Target, a FAS1-like dehydratase domain-containing protein from Bacillaceae (possibly one domain of it): MELLVGLKTEEIEVTVTEEMIQTYLKAIGEISSIGEGEAPITFLMTFWQKIKIPWLQCYEGFIHGEQMFELREPICAGSSYLCSISLTKRTRKRNLEFLVHTLTISNEGKLIGKATSTLIRKIA

Starting binder, a nanobody, numbered sequentially along the chain: DVQLVESGGGSVQAGGSLRLSCAASGRTVRIFFMAWFRQAPGKEREFVVAINTIGGSTSYADSVKGRFTISVDNAKDTVYLQMNSLKPEDTAVYYCAALGFDFGPPKLTKYWGLGTQVTVSS

This is the structural model for those sequences.
């Protein structure tokens, strides 16, 4: 698949359960005592794990660079979200290529949040 | 593979200071949380301190508040633990732990270091 800005995965629906949130909070609590009853903004990356990206089947050679998050409303147990990942920016500088992907989650047509990841690789 | 590498452990008299560091090796991972745990002989591993590298929020165990300070250098993917006013009860193996997102495959993953010894003599 040719790598063009604007590529977008199929949208998937994810229903967030209390168990999913507690599993994430438990993982944080095993590393820290920061966990609370509300999922931190980094919980958005758990949605990334559920989405198949046709043009990015192999991550070998990539470095995870900048990571940005935007959350407009809390993520709630019992709610369902439509999720997709888009290739939103592609730049080259010297022998490096920067691929920026944005995960977007929405509920009933309303943007809830975004996670934007920069992946960096060497090019010949 | 990603490996956390601790350094800075050693022996010090009570009242002294040590600075631990923990560096992540591995280029495909973005670390979201980093923490220090410690384990004294014959005791369970206990939480010391953590930092959320995205927003900088910190959490300290009550036993170390005011004496220990965690910081992060994102440019070096390194976390530091400044330990001041050390007490004999701080003697333990100190472990670095991290939670990050690994893109090969995309997955939230926990990492543990091998530990560094801190010994505080009276």
């Amino acid at each position: 698949m040719e790598l063009l800005v604007g590529l977008k995965t199929e949208e998937i629906e994810v229903t967030v359960t209390e168990e999913m949130i507690q599993t994430y909070l438990k993982a944080i609590g095993e590393i820290s005592s920061i966990g609370e009853g509300e999922a931190p903004i980094t919980f958005l990356m758990t949605f990334w794990q559920k989405i198949k990206i046709p043009w990015l089947q192999c991550y070998e050679g990539f470095i995870h660079g900048e990571q940005m998050f935007e959350l407009r409303e809390p993520i709630c147990a019992g709610s369902s979200y439509l999720c997709s990942i888009s290739l939103t920016k592609r730049t080259r500088k010297r022998n490096l290529e920067f691929l920026v992907h944005t995960l977007t989650i929405s509920n009933e047509g309303k943007l809830i949040g975004k996670a934007t990841s920069t992946l960096i690789r060497k090019i010949a | 593979d990603v490996q956390l590498v601790e350094s800075g452990g050693g022996s010090v008299q009570a009242g002294g200071s040590l600075r631990l560091s923990c560096a992540a090796s591995g280029r495909t991972v973005r670390i979201f949380f980093m923490a220090w745990f410690r384990q004294a002989p014959g005791k369970e591993r206990e939480f010391v301190v953590a930092i959320n590298t995205i927003g900088g929020s910190t959490s300290y165990a009550d036993s170390v508040k005011g004496r220990f300070t965690i910081s992060v250098d994102n440019a070096k993917d390194t976390v530091y633990l400044q330990m001041n006013s050390l007490k004999p009860e701080d003697t333990a193996v100190y472990y670095c732990a991290a939670l990050g997102f690994d893109f090969g495959p995309p997955k939230l993953t926990k990492y543990w270091g091998l530990g560094t010894q801190v010994t505080v003599s009276s």

Structures and binding effects alike are computed, the latter from how a structure prediction model scores each interface; nothing here is measured.

Variant 1: positions 103 and 106

I would appreciate it if you could let me know whether the phenylalanine 103 to tyrosine and proline 106 to glutamate substitutions, made together, tend to improve or spoil binding to the target.

Prediction: They tend to spoil it, and the starting design stays the running best. Both positions are in CDR3, the binder's third binding loop. Phe103 begins packed against the target's Met45, Trp48, Tyr59, His64 and Leu119, and Pro106 against Trp48 and Tyr59. With both changed, the model cannot place either new side chain reliably. A plausible reason is that glutamate brings a charge to an aromatic patch, but the pair is not separated here.

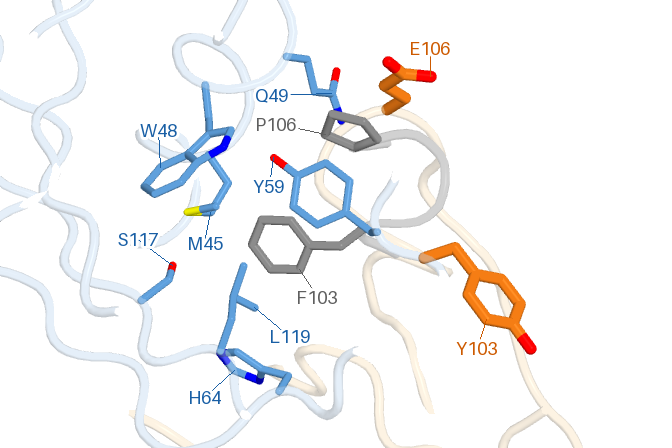
Phenylalanine 103 to tyrosine and proline 106 to glutamate near the target's Met45, Trp48, Tyr59 and His64, with the old side chains gray, the new ones orange and the target blue. In every panel, a dashed line is a polar contact in that particular model; a bond that most other predictions lack is treated as absent in the text.

Variant 2: positions 30, 33, 50 and 106

What happens to binding of the target when the binder carries arginine 30 to lysine, phenylalanine 33 to tyrosine, alanine 50 to asparagine and proline 106 to leucine?

Prediction: Binding probably improves, and this becomes the running best. In CDR1, Lys30 keeps the packing on the target's His64 and adds Gln67, while Tyr33 keeps Ile28 and exchanges Ile34 and Pro40 for Thr42. In CDR2, Asn50 replaces alanine's packing on Ser32 with a hydrogen bond to the backbone of Ile28. In CDR3, Leu106 keeps Tyr59 but not Trp48. Elsewhere, Phe101 leaves Gln49, and Leu108 loses its backbone hydrogen bond to that residue. The new polar contact at 50 may help, though the four substitutions share the credit.

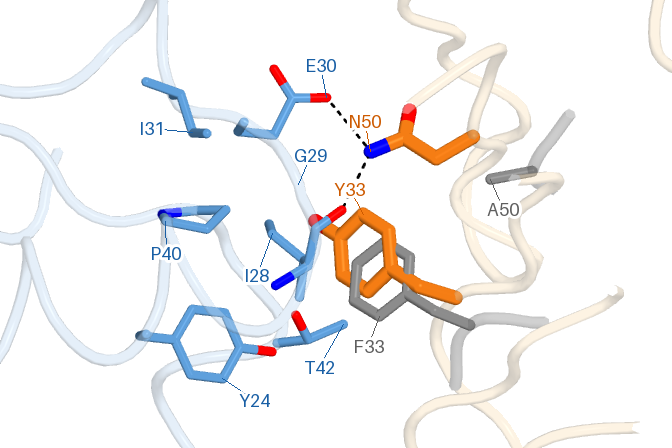
Phenylalanine 33 to tyrosine and alanine 50 to asparagine, near the target's Ile28, Glu30 and Thr42.

Variant 3: positions 99 and 103

Is binding to the target preserved, improved, or reduced following leucine 99 to isoleucine and phenylalanine 103 to tyrosine?

Prediction: Preserved, so the running best does not change. Both residues are in CDR3. Ile99 packs on the target's Ala27 and Ile28 just as Leu99 does. Tyr103 holds Trp48, Tyr59, His64 and Leu119 but gives up Met45 and Ser117. Ile54 gains Gln67 and Ser59 gains Glu30. The level result is plausible because isoleucine is as greasy as leucine, and tyrosine keeps phenylalanine's ring.

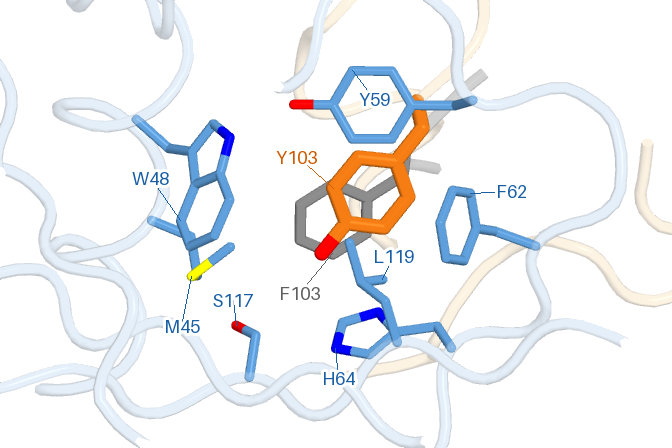
Phenylalanine 103 to tyrosine, near the target's Trp48, Tyr59, His64 and Leu119.

Variant 4: positions 33 and 50

Estimate whether tyrosine 33 to glutamate together with asparagine 50 to alanine improves, impairs, or maintains binding.

Prediction: Likely impairs, and the running best stands. In CDR1, Tyr33 packs on the target's Ile28 and Thr42, whereas Glu33 only grazes them. In CDR2, Asn50 hydrogen-bonds to the backbone of Ile28, and Ala50 has no lasting contact. Lys30 also lets go of Gln67. Alanine's side chain cannot form a hydrogen bond, and glutamate lacks an aromatic ring; either loss could contribute.

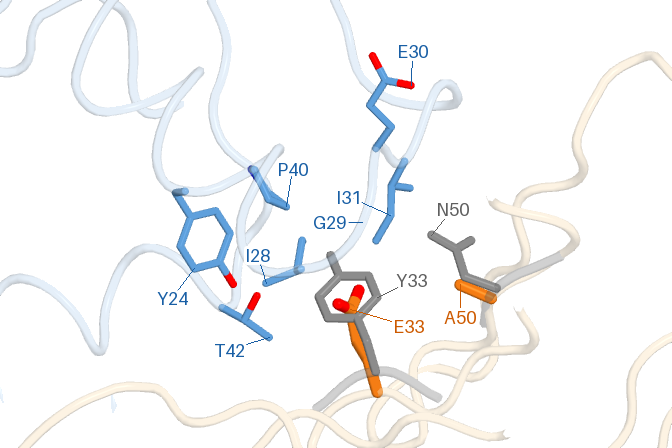
Tyrosine 33 to glutamate and asparagine 50 to alanine, near the target's Ile28, Glu30 and Thr42.

Variant 5: positions 27 and 106

Suppose someone swapped in proline for arginine 27 and glutamate for leucine 106. Would that be an upgrade for binding?

Prediction: No, a large downgrade, and the running best is kept. Arg27, in CDR1, makes only slight contact with the target's Ile63 and His64; Leu106, in CDR3, packs on Tyr59. Neither replacement has a trustworthy position in the model, so there are no new contacts to read. Putting a charge where a greasy side chain meets an aromatic ring is a likely part of the problem, but proline 27 may matter too.

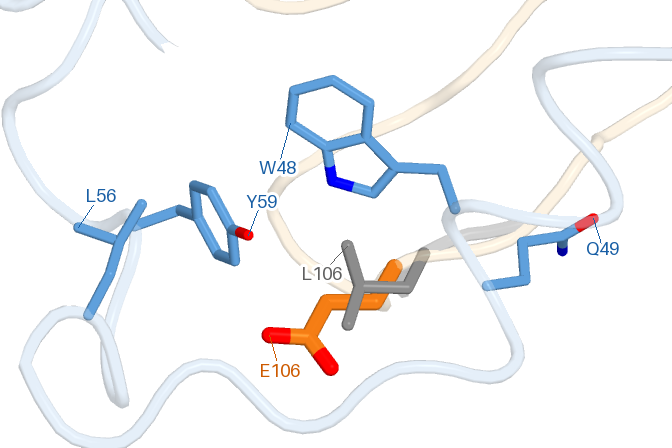
Leucine 106 to glutamate, near the target's Trp48, Leu56 and Tyr59.

Variant 6: positions 33, 99, 107 and 108

How is the thermodynamic favourability of binding affected by tyrosine 33 to phenylalanine, leucine 99 to arginine, lysine 107 to arginine and leucine 108 to valine?

Prediction: It goes down, and the running best remains in place. Tyr33 in CDR1 packs on the target's Ile28 and Thr42. In CDR3, Leu99 sits on Ala27 and Ile28, Leu108 on Tyr24 and Thr46, and Lys107 lightly touches Gln49. The model settles on no dependable placement for the replacements. Arginine 99 is the harshest change, putting a charge against nonpolar Ala27 and Ile28, so it is a reasonable suspect, not a proven one.

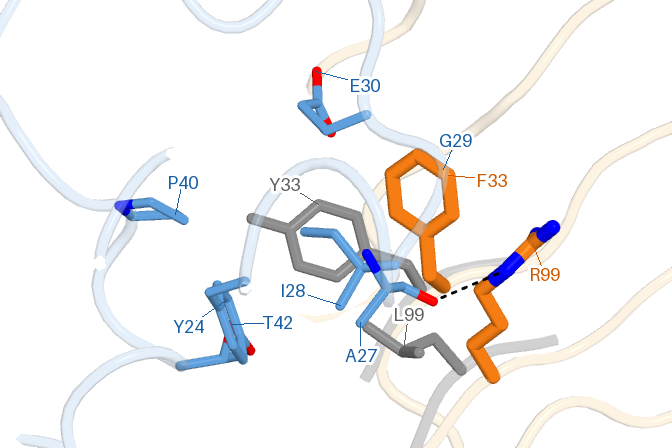
Tyrosine 33 to phenylalanine and leucine 99 to arginine, near the target's Ala27, Ile28 and Thr42.

Variant 7: positions 103 and 108

I would like to know whether phenylalanine 103 to tyrosine with leucine 108 to serine tends to improve or spoil binding to the target.

Prediction: It tends to spoil it, leaving the running best as it is. Within CDR3, Tyr103 keeps the target's Met45, Trp48, Tyr59, His64 and Leu119, and hydrogen-bonds to His64 and Ser117. Leu108 packs on Tyr24 and Thr46, but Ser108 merely brushes Tyr24. Serine is small and polar, so the lost greasy packing at 108 probably outweighs the new hydrogen bonds at 103.

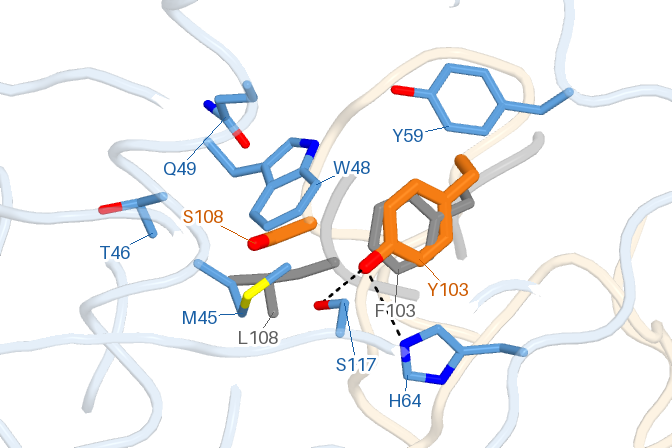
Phenylalanine 103 to tyrosine and leucine 108 to serine, near the target's Thr46, Trp48, His64 and Ser117.

Variant 8: positions 103 and 104

What happens to binding of the target when the binder carries phenylalanine 103 to tyrosine and glycine 104 to methionine?

Prediction: Binding probably deteriorates, and the running best carries on. Phe103 packs on the target's Met45, Trp48, Tyr59, His64, Ser117 and Leu119; its CDR3 neighbour Gly104 has no lasting target contact. In the variant, neither residue is placed with confidence. Methionine is far bulkier than glycine and may not fit, but the contacts cannot confirm this.

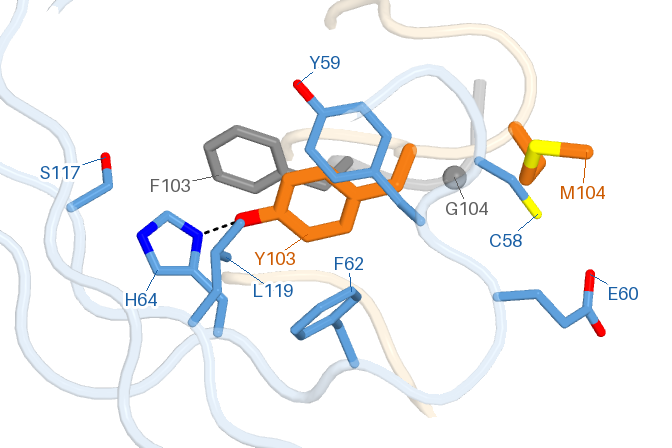
Phenylalanine 103 to tyrosine and glycine 104 to methionine, near the target's Tyr59, Phe62, His64 and Leu119.

Variant 9: positions 103 and 106

Is binding to the target preserved, improved, or reduced following phenylalanine 103 to tryptophan and leucine 106 to asparagine?

Prediction: Preserved, with no change of running best. In CDR3, Trp103 keeps the target's Trp48, Tyr59, His64, Ser117 and Leu119, loses Met45, and hydrogen-bonds to His64. Asn106 trades Leu106's packing on Tyr59 for faint touches on its surroundings. Nearby, Leu99 gains Tyr24, Phe101 gains Gln49 and Leu108 gains Met45, while Phe32 gives up Thr42. Tryptophan's large aromatic surface may compensate for the weaker contact at 106.

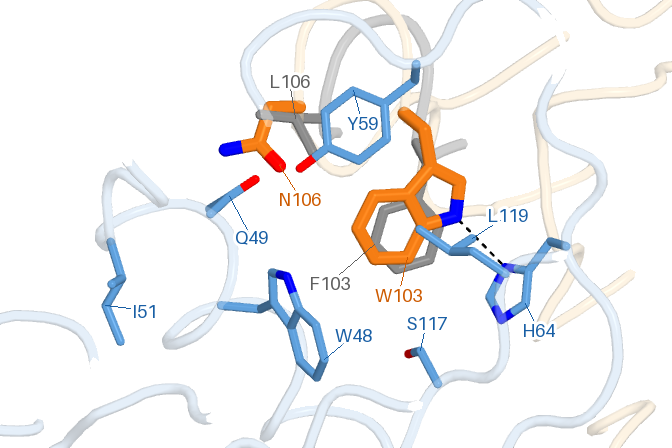
Phenylalanine 103 to tryptophan and leucine 106 to asparagine, near the target's Trp48, Tyr59, His64 and Ser117.

Variant 10: positions 32 and 52

Estimate whether phenylalanine 32 to leucine with asparagine 52 to methionine improves, impairs, or maintains binding.

Prediction: Likely maintains, so the running best is retained. In CDR1, Leu32 still packs on the target's Met45 and Phe69 but drops Thr42. In CDR2, Asn52 only skims Thr42, while Met52 packs on Ile41 and Thr42. Ile54 gains Gln67, Leu99 gains Tyr24 and Phe101 gains Gln49; Phe103 loses Met45. Both new side chains are nonpolar, so greasy contact lost at one position may be repaid at the other.

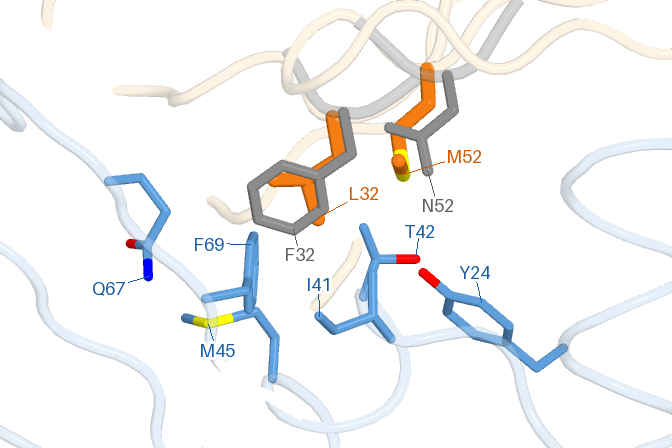
Phenylalanine 32 to leucine and asparagine 52 to methionine, near the target's Ile41, Thr42, Met45 and Phe69.

Variant 11: positions 28 and 108

Suppose someone swapped in serine for threonine 28 and isoleucine for leucine 108. Would that be an upgrade for binding?

Prediction: Yes, an upgrade, and this design becomes the running best. In CDR1, Thr28 lightly touches the target's His64; Ser28 touches Phe62 and Ile63 as well, just as lightly. In CDR3, Ile108 packs on Tyr24 and Thr46, exactly as Leu108 does. Such small differences do not explain the gain, and nothing separates the two substitutions.

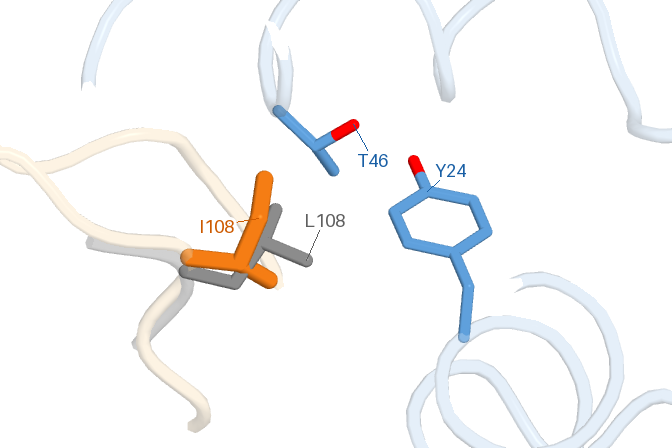
Leucine 108 to isoleucine, near the target's Tyr24 and Thr46.

Variant 12: positions 54, 101, 106 and 107

How is the thermodynamic favourability of binding affected by isoleucine 54 to leucine, phenylalanine 101 to glycine, leucine 106 to lysine and lysine 107 to leucine?

Prediction: It goes down sharply, and the running best holds. Ile54 in CDR2 packs on the target's Phe69. In CDR3, Phe101 packs on Met45 and Trp48, Leu106 on Tyr59, and Lys107 just reaches Gln49. The model offers no reliable position for any replacement. Glycine has no side chain to fill Phe101's place, which probably hurts, though the other substitutions may add to the damage.

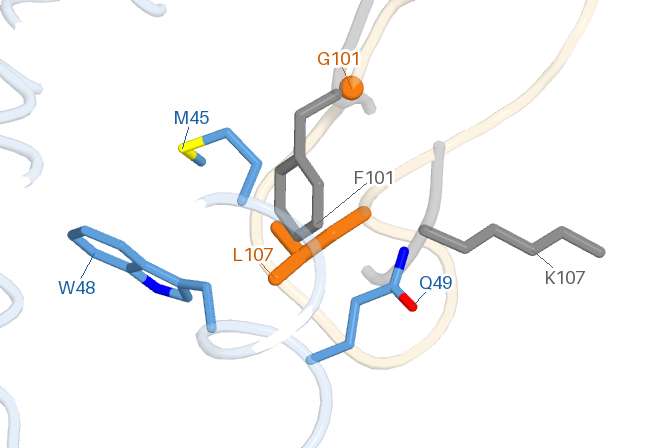
Lysine 107 to leucine and phenylalanine 101 to glycine, near the target's Met45, Trp48 and Gln49.

Variant 13: positions 32 and 54

Does the phenylalanine 32 to aspartate substitution, combined with isoleucine 54 to glutamine, tend to improve or spoil binding to the target?

Prediction: It tends to spoil it badly, and the running best is untouched. In CDR1, Phe32 packs on the target's Thr42, Met45, Gln67 and Phe69; Asp32 keeps only Thr42. In CDR2, Gln54 still packs on Phe69. Phe103 gains Ser117, but Tyr33 loses its hydrogen bond to Thr42 and Asn50 its hydrogen bond to Glu30. Replacing a greasy ring with a small charged group is the likelier cause.

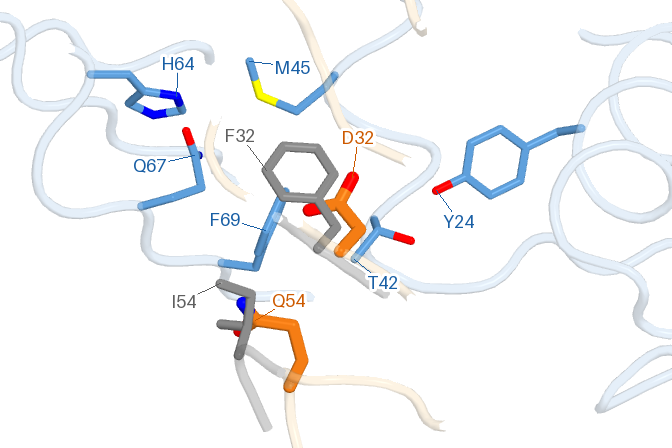
Phenylalanine 32 to aspartate and isoleucine 54 to glutamine, near the target's Thr42, Met45, Gln67 and Phe69.

Variant 14: positions 33 and 59

What happens to binding of the target when the binder carries tyrosine 33 to threonine and serine 59 to glutamine?

Prediction: Binding probably deteriorates, and the running best is not replaced. Tyr33 in CDR1 packs on the target's Ile28 and Thr42 and hydrogen-bonds to Thr42; Thr33 packs on Ile31 instead. In CDR2, Ser59 gives up a hydrogen bond to Glu30, and Gln59 packs on Ser33. The whole binder shifts: Phe37 gains Glu30 and Ile31, and Arg45 forms a salt bridge with Glu30, but Phe47 leaves Gly29 and Asn50 loses its hydrogen bonds to Glu30 and the Ile28 backbone. Threonine lacks tyrosine's ring, which may be why the old arrangement gives way.

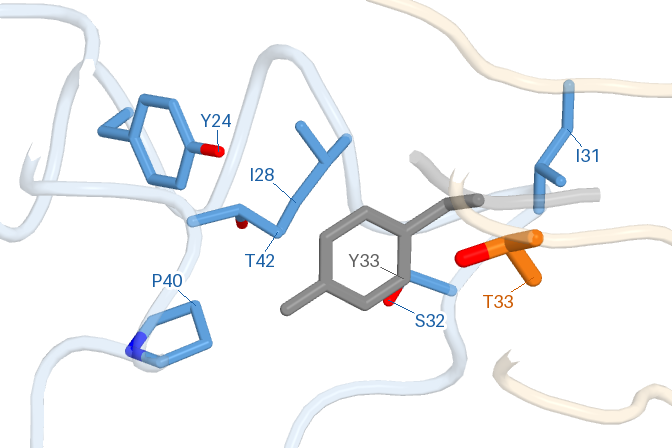
Tyrosine 33 to threonine, near the target's Ile28, Ile31 and Thr42.

Variant 15: positions 28 and 50

Is binding to the target preserved, improved, or reduced following serine 28 to threonine and asparagine 50 to alanine?

Prediction: Reduced, by a large step, and the running best survives. Thr28 in CDR1 keeps only a light touch on the target's His64. In CDR2, Asn50 hydrogen-bonds to Glu30 and to the backbone of Ile28, while Ala50 barely meets Ile28. Losing that hydrogen bonding is the likelier cause, since the contacts at 28 are slight either way.

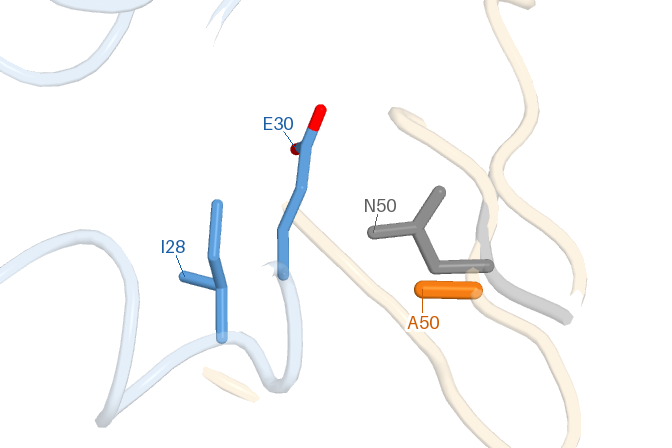
Asparagine 50 to alanine, near the target's Ile28 and Glu30.

Variant 16: positions 99 and 103

Estimate whether leucine 99 to valine with phenylalanine 103 to proline improves, impairs, or maintains binding.

Prediction: Likely improves, and this becomes the running best. In CDR3, Val99 keeps the target's Ile28 but not Ala27. Pro103 leaves Met45, Trp48, Tyr59 and Leu119, keeps His64, and picks up Phe62 and Ile63. Around them, Ser28 forms a backbone-to-backbone hydrogen bond with His64, Phe101 packs on His64 and Leu106 on Trp48, while Ile54 leaves Phe69. The contacts regained by neighbours may offset those the large ring gives up, though the pair is untested separately.

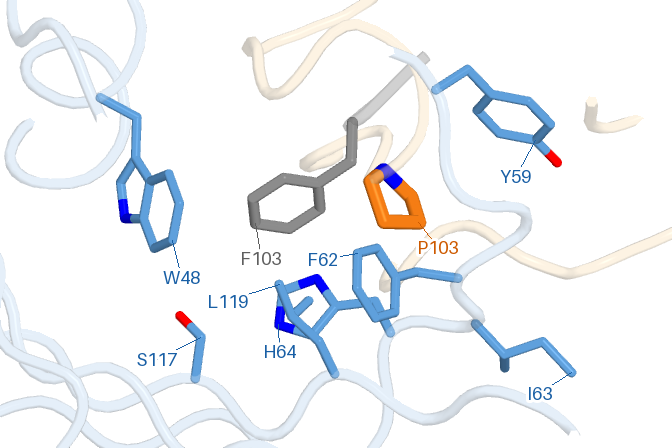
Phenylalanine 103 to proline, near the target's Phe62, Ile63 and His64.

The overall best

The best design is the one carrying valine 99 and proline 103 on top of the earlier gains. It is predicted to bind far better than the starting design, with moderate confidence in its interface: DVQLVESGGGSVQAGGSLRLSCAASGRSVKIFYMAWFRQAPGKEREFVVNINTIGGSTSYADSVKGRFTISVDNAKDTVYLQMNSLKPEDTAVYYCAAVGFDPGPLKITKYWGLGTQVTVSS

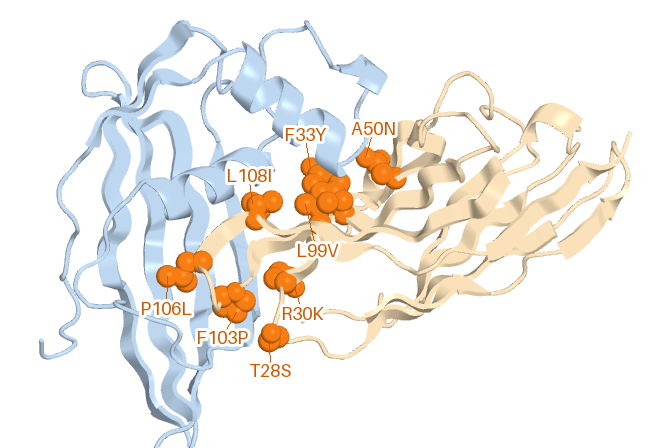
The whole final complex, with the target pale blue, the binder pale orange and the side chains that differ from the start shown as orange spheres.

What this target wants from a binder

The predictions favor a greasy, partly aromatic surface with a few well-placed polar groups. In CDR1, position 32 wants a nonpolar side chain against the target's Met45 and Phe69: phenylalanine serves, leucine holds level in company, and aspartate appears in a severe loss. Tyrosine suits 33, where it packs on Ile28 and Thr42 and hydrogen-bonds to Thr42; glutamate, threonine and phenylalanine there all occur in losing combinations, so none is condemned alone. Lysine at 30 works beside His64 and Gln67.

In CDR2, asparagine at 50 is the best-supported polar choice, reaching Glu30 and the Ile28 backbone. Returning it to alanine accompanies a loss both times.

In CDR3, keep 99 nonpolar: leucine, isoleucine and valine all feature in designs that hold or gain, while arginine features in a loss. Keep phenylalanine at 101, against Met45, Trp48 and His64; glycine there comes with a severe loss. Leucine or isoleucine suits 108, near Tyr24 and Thr46, whereas serine looks poor and valine is unresolved. At 106, leucine is the safe choice near Trp48 and Leu56. Asparagine is tolerated beside tryptophan 103, but glutamate and lysine appear only in losing designs. Position 103 is more flexible than its many contacts suggest: tyrosine and tryptophan can hold level, and proline sits in the best design.

Above all, avoid placing charge against the greasy patches, or trimming the large side chains that fill them. Where substitutions are made together, treat the lesson as a lead to test one change at a time.